A site that mixes greasy side chains with charged ones sets a binder an awkward problem: it must cover the hydrocarbon without stranding a charge away from water. The site here, on an HPt domain-containing protein from Planctomycetales, was largely helical, with leucines and aromatic rings lying near acidic residues. The binder was a nanobody, numbered sequentially along its chain rather than by an antibody scheme. Every structure and outcome below was computed, and none was measured.

Target sequence: MSELTVMRGYVYSSLGTDLDLGELVELFVSEIPARVAKLEEAWDSRDWDSLGRAAHQLKGAAGSYGFEELTPSLRKLDHSVRMEKPEEEIDEALAEARELCSRVRASGPE

Starting nanobody: QVQLVESGGGLVQAGDSLTLSCAASGRTENIPIMGWFRQHPGKEREFVASILFIFDTIYYADSVKGRFTISRDDVKNMVYLQMNSLKPEDTAVYYCAALARRSEFSEDAITLYWGQGTQVTVSS

The predicted pose of the binder on its target:
Amino acid sequence: MSELTVMRGYVYSSLGTDLDLGELVELFVSEIPARVAKLEEAWDSRDWDSLGRAAHQLKGAAGSYGFEELTPSLRKLDHSVRMEKPEEEIDEALAEARELCSRVRASGPE
Amino acid sequence: QVQLVESGGGLVQAGDSLTLSCAASGRTENIPIMGWFRQHPGKEREFVASILFIFDTIYYADSVKGRFTISRDDVKNMVYLQMNSLKPEDTAVYYCAALARRSEFSEDAITLYWGQGTQVTVSS
Repeated sequence: MSELTVMRGYVYSSLGTDLDLGELVELFVSEIPARVAKLEEAWDSRDWDSLGRAAHQLKGAAGSYGFEELTPSLRKLDHSVRMEKPEEEIDEALAEARELCSRVRASGPE
Repeated sequence: QVQLVESGGGLVQAGDSLTLSCAASGRTENIPIMGWFRQHPGKEREFVASILFIFDTIYYADSVKGRFTISRDDVKNMVYLQMNSLKPEDTAVYYCAALARRSEFSEDAITLYWGQGTQVTVSS
């Protein structure tokens, strides 16, 4: 039996074919680790207002830079905070968003 | 539809300052990003600066960092590029750009709008 889990692919911007936008998309992608760190920082301190705001803002930015694939996970996180879901549900939504954000790339290896 | 009109270009000496302006009109409610690009003679257009409205996040190309400042005026639907300490290598046509969506949901194409360009010439 296989010990190998299914590897998830990278997430690319829907803007990735436009010759003029590459550097802008790269700049957004470079900010993603810092944005995820803000989410985790707010979670660690149980600062729900900051967590909800940061999730909402990242959701909007991701859509604006053509990363619409991130939107469902970030919406789920934003919603779970605003609806005051149990902390376990918020943590699960955060983990899902973090994992997905970790696979974001500006362009392929080519 | 979005229309962008640049102004403020001209001929200046090395070390001078200039401010470029970009007026946005038309369907402006769904423009999350505006910015400036430039095209040197015989070269491809390159990124200069951008502002993402949702975070007020600003990016600069390394070649202009510390010398150029992008800003906005939401009331007037204006974006500005303050260019200080200008060098001859800043000589280019400067274009305002807007990244607009037809819908904030899912699969709608993001459309890149350009202004007409304004010439900046920096003599040594």

In the starting model, the nanobody's CDR2 loop and framework Phe47 lay against the target's helices, CDR1 met its Ser64 and Tyr65, and CDR3 reached its Leu15 and Leu21. Framework Arg45 formed a salt bridge with the target's Asp20. Each candidate was made from the running best and compared with it.

The first candidate, L112N in CDR3, was computed to be strongly unfavorable. Leu112 had rested against the target's Leu21, and with asparagine the nanobody could not be placed reliably. A polar amide was probably a poor partner for that hydrocarbon.

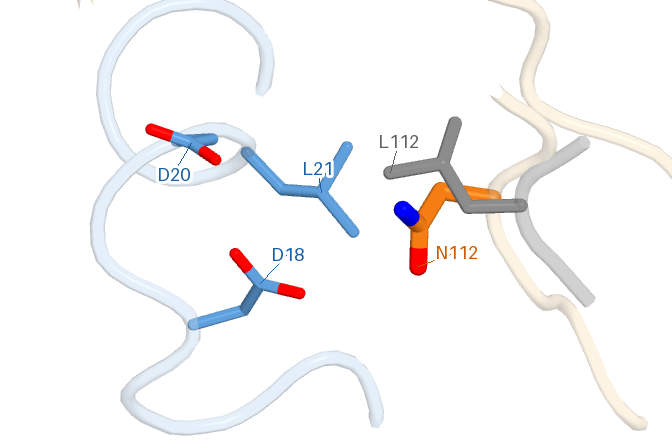
L112N near the target's Asp18, Asp20 and Leu21, with the old side chain gray, the new one orange and target residues blue. These views use one predicted model apiece and draw its polar contacts as dashes; the text counts only contacts that most of the models share.

I54L in CDR2, together with S106G in CDR3, underperformed in silico. Ile54 had covered the target's Gly60, while Ser106 had no lasting contact. The new binding geometry was uncertain, so the loss could have reflected altered branching, a looser loop or both.

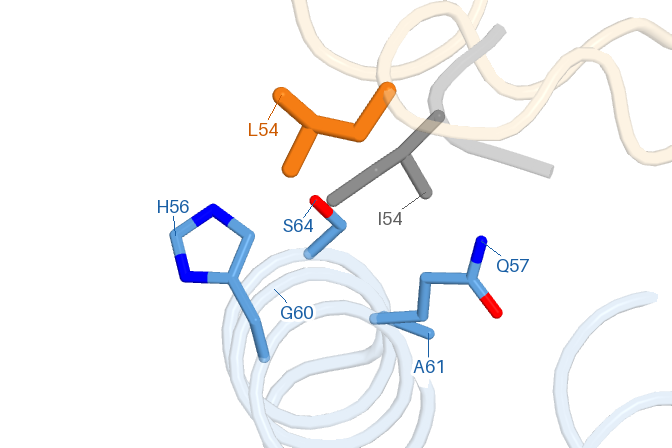
I54L with the target's Gln57, Gly60 and Ser64.

With L52R and F55Y, both in CDR2, predicted binding was much weaker. Leu52 had touched the target's Ala61 and Phe55 its Gln57, but no dependable model of the variant emerged. A long, charged arginine beside a small methyl group was a plausible cause, though the tyrosine's hydroxyl could also have mattered.

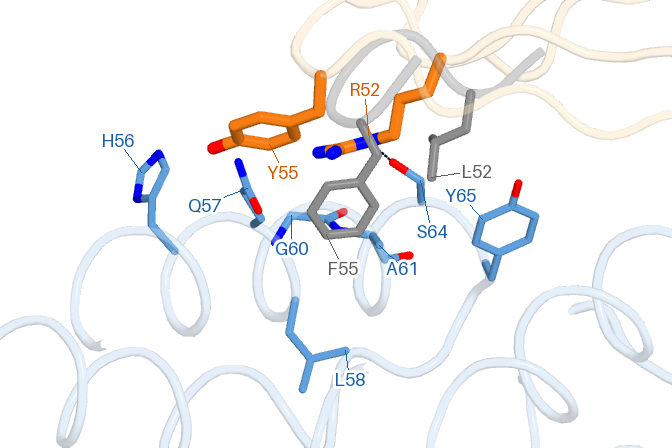
L52R and F55Y with the target's Gln57, Gly60 and Ala61.

The pairing of Y59W in CDR2 with L112T was far inferior by the score. Tyr59 had spanned the target's Leu24, Leu27, Phe28 and Glu31. Tryptophan may have crowded that patch, and threonine brought polarity to the position facing the target's Leu21. The complex was too uncertain to separate these explanations.

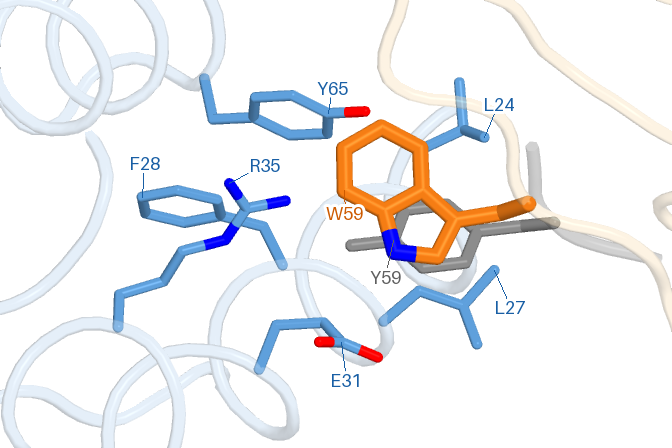
Y59W with the target's Leu24, Leu27, Phe28 and Glu31.

Under L99W in CDR3, the modelled interface deteriorated. Leu99 had shared the target's Leu21 with Leu112, and the variant settled into no clear arrangement. Tryptophan is also hydrophobic, so its size and rigid shape were the likelier difficulty.

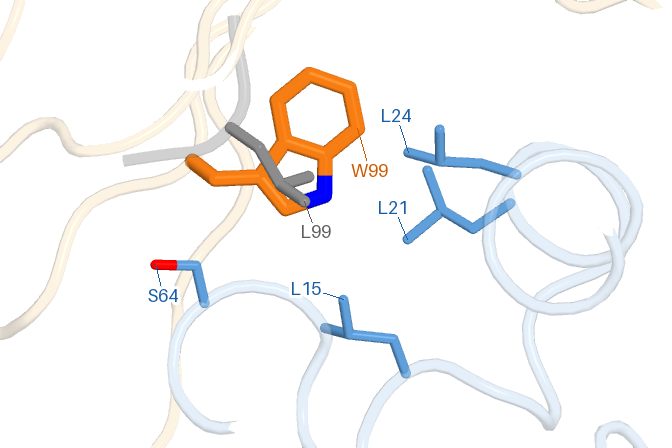
L99W with the target's Leu15, Leu21 and Leu24.

F55L combined with R101K in CDR3 was computed to be unfavorable. Phe55 lost the ring that had lain on the target's Gln57, and Arg101, which had grazed the target's Gly63, kept its charge but lost its guanidinium group. With the resulting placement unresolved, neither mutation could be singled out.

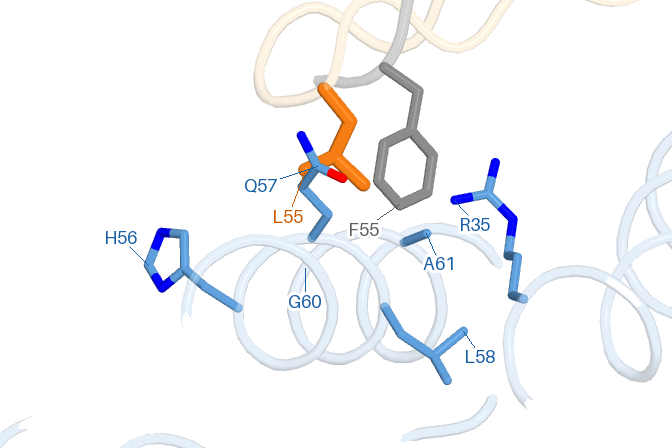
F55L with the target's His56, Gln57 and Gly60.

F55M on its own gave weaker predicted binding. The model offered no trustworthy replacement for the contact with the target's Gln57. Methionine is nonpolar but flexible, which suggested that phenylalanine's flat, rigid face suited this stretch of helix.

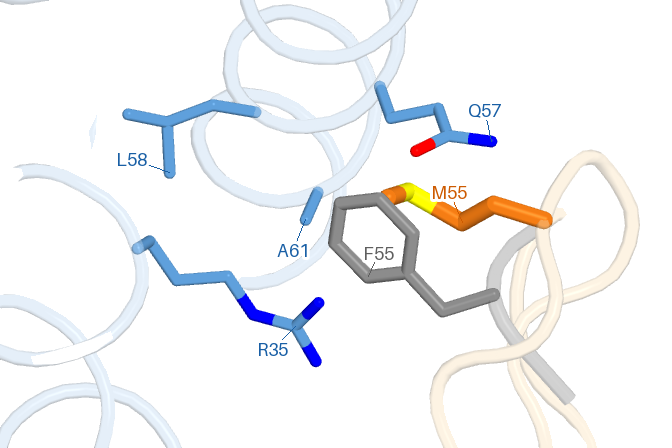
F55M with the target's Arg35, Gln57 and Ala61.

The candidate carrying S50I in CDR2 was inferior by the score. Ser50 had only brushed the target's Leu24, and the variant's position on the target was ill defined. Although isoleucine could in principle have extended a nonpolar contact, there may have been no room for it.

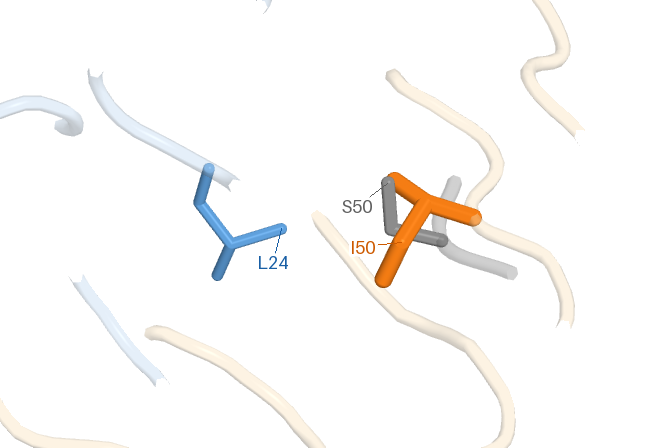
S50I beside the target's Leu24.

I54W with I110F in CDR3 left predicted binding about the same. Where Ile54 had met the target's Gly60, Trp54 also reached Gln57 and Ala61, with a backbone hydrogen bond to Gln57 and another hydrogen bond to Ser64. Phe110 moved from the target's Leu15 to its Ser64.

The whole nanobody shifted. Its Pro32 gained packing and a backbone hydrogen bond with the target's Tyr65, its Ile33 traded the target's Ser64 for Leu24, and its Tyr59 left the target's Phe28. Gains and losses apparently cancelled, and the starting design remained the running best.

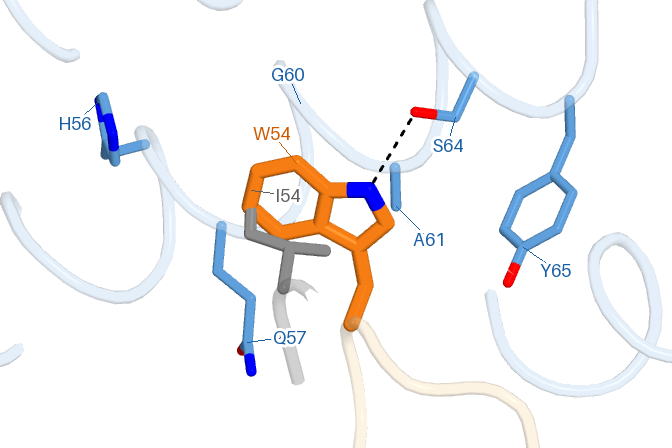
I54W with the target's Gln57, Gly60, Ala61 and Ser64.

The CDR2 mutations T57K and Y59D underperformed in silico. Thr57 had hydrogen-bonded to the target's Arg35, and Tyr59 had lain beside its Glu31. No reliable complex was obtained, but both substitutions risked repulsion between like charges, and aspartate also removed the ring from the target's leucine patch.

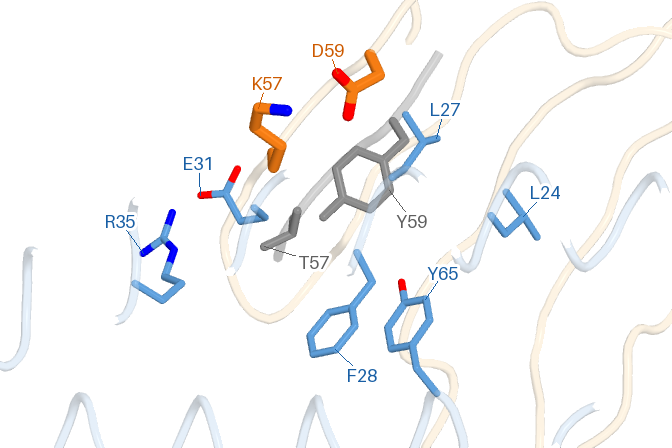
T57K and Y59D with the target's Leu24, Leu27, Glu31 and Arg35.

P32L in CDR1 was computed to be favorable and became the running best. Leucine lay against the target's Ser64 as proline had, while the hydrogen bond from the nanobody's Thr57 to the target's Arg35 disappeared. The contacts did not explain the gain, though release from proline's backbone constraint may have helped the loop settle.

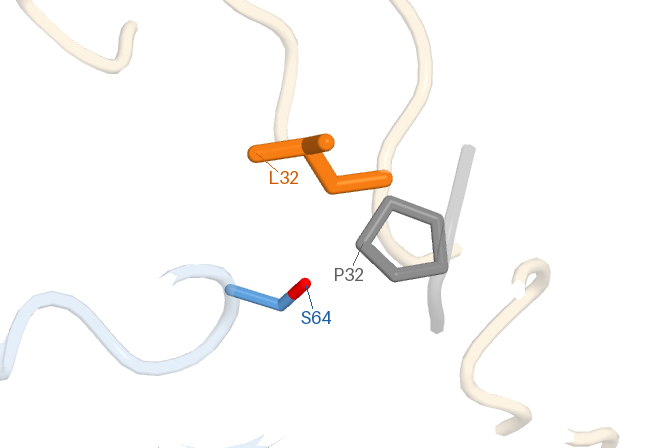
P32L beside the target's Ser64.

Adding D108G in CDR3 made predicted binding much stronger, and it too was carried forward. Asp108 had been in marginal contact with the target's Glu68, whereas glycine had no persistent partner. Removing a negative charge near another may have relieved repulsion, or glycine may have allowed a more suitable loop shape.

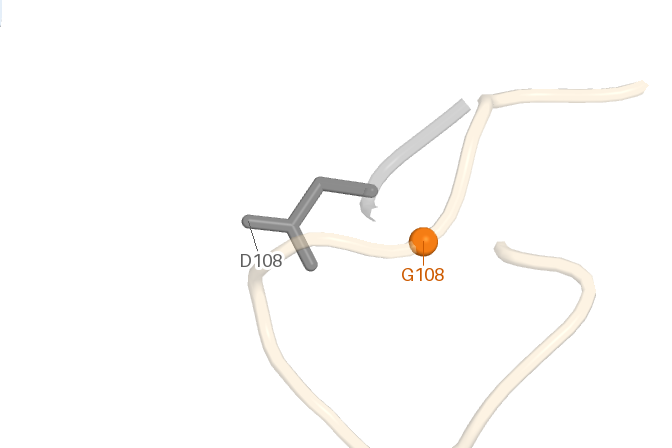
D108G, with no target residue close enough to be drawn.

With F55N and Y59N, the modelled interface deteriorated sharply. In the running best, Phe55 lay across the target's His56, Gln57 and Gly60, while Tyr59 now also touched its Tyr65 and hydrogen-bonded to its Glu31. The variant had no well-defined placement, probably because small amides could not replace the rings' broad surfaces.

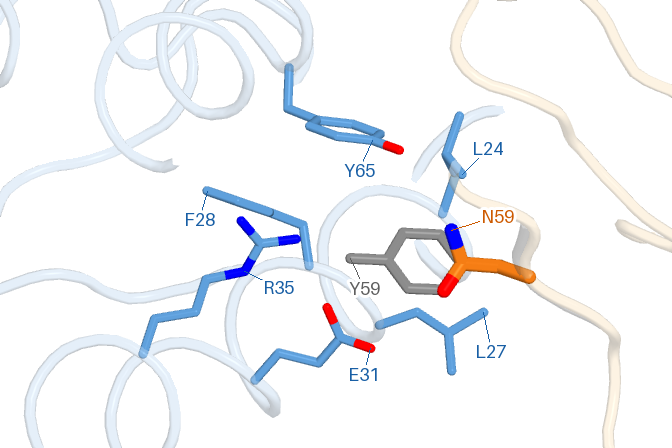
Y59N laid onto the earlier design's pose, with the target's Leu24, Leu27, Phe28, Glu31 and Tyr65.

S103N and L112V, both in CDR3, outperformed the running best in silico and were kept. Position 103 made no stable contact before or after, and Val112 only skimmed the target's Asp18 and Leu21, where leucine had sat firmly on Leu21. These contacts explained little, and neither mutation could take the credit. Unlike the earlier asparagine and threonine, however, valine kept position 112 nonpolar.

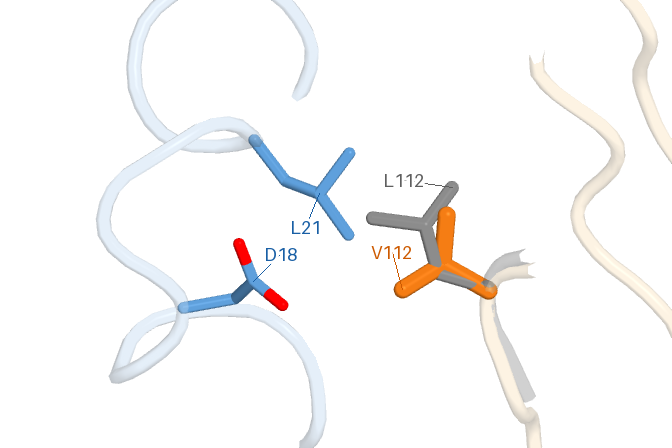
L112V with the target's Asp18 and Leu21.

I110L was far inferior by the score. Leucine still met the target's Leu15, as isoleucine had, so no lost partner accounted for the result. Moving the branch point along the side chain may have disturbed the local fit.

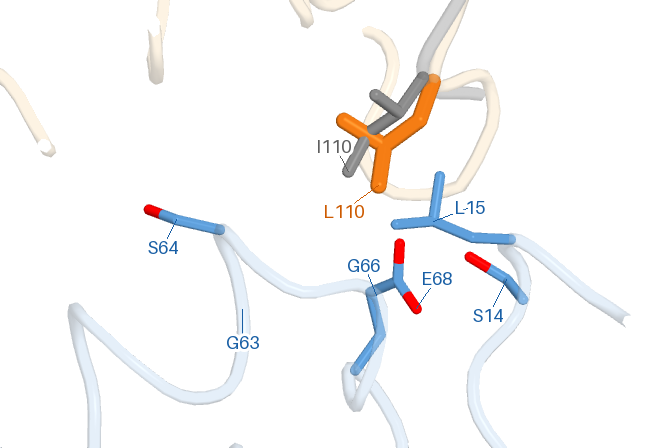
I110L with the target's Leu15, Ser64 and Glu68.

I110V was computed to be highly unfavorable. Valine retained the contact with the target's Leu15, but a salt bridge that the running best made between its Arg101 and the target's Glu68 was lost. Isoleucine's particular shape may have helped position CDR3, although the earlier phenylalanine had been tolerated alongside I54W in a shifted pose.

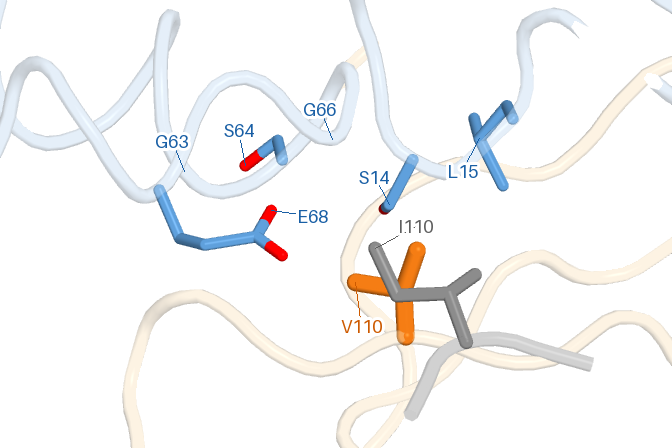
I110V with the target's Leu15, Gly66 and Glu68.

T57D together with F105D in CDR3 performed on a par with the running best in silico and was not adopted. Asp57 turned a faint contact with the target's Arg35 into a salt bridge, while position 105 had no regular partner in either form. The cost of removing water from the charges, or an effect of F105D, may have offset the new bridge.

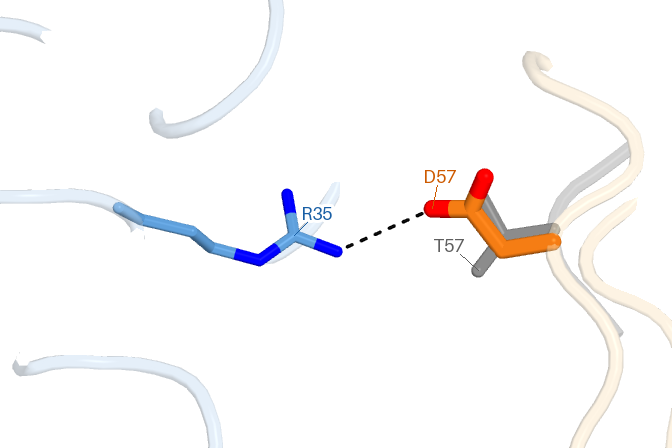
T57D beside the target's Arg35.

The best design overall carried P32L, S103N, D108G and L112V. Its predicted binding was much stronger than the starting nanobody's, and its interface was modelled with confidence.

Final nanobody: QVQLVESGGGLVQAGDSLTLSCAASGRTENILIMGWFRQHPGKEREFVASILFIFDTIYYADSVKGRFTISRDDVKNMVYLQMNSLKPEDTAVYYCAALARRNEFSEGAITVYWGQGTQVTVSS

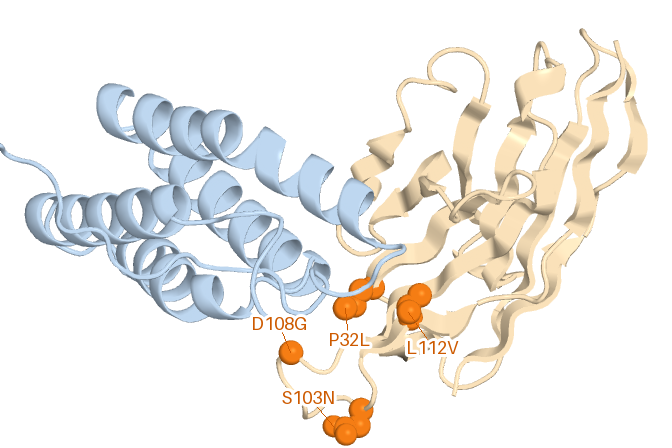
The final complex, with the target pale blue, the binder pale orange and side chains that differ from the start as orange spheres.

Taken together, the predictions favored a binder with aromatic cover over the target's helices: Tyr59 and Phe47 on the patch around its Leu24 and Leu27, and Phe55 against its Gln57. Position 59 was never mutated alone, so the case for tyrosine rested partly on its broad contacts. Aliphatic side chains filled in around the rings, with Leu32 and Ile33 at the target's Ser64, Leu52 at its Ala61, Leu99 at its Leu21 and, most exactingly, Ile110 at its Leu15. Positive charges complemented the acidic residues, Arg45 pairing with the target's Asp20 and Arg101 with its Glu68.

The predictions also favored glycine over aspartate at binder position 108 and a nonpolar residue at 112. They argued against extra bulk at 50 or 99, against giving up the rings at 55 and 59, and against even conservative aliphatic swaps at 110. An added contact, salt bridges included, did not by itself promise stronger predicted binding.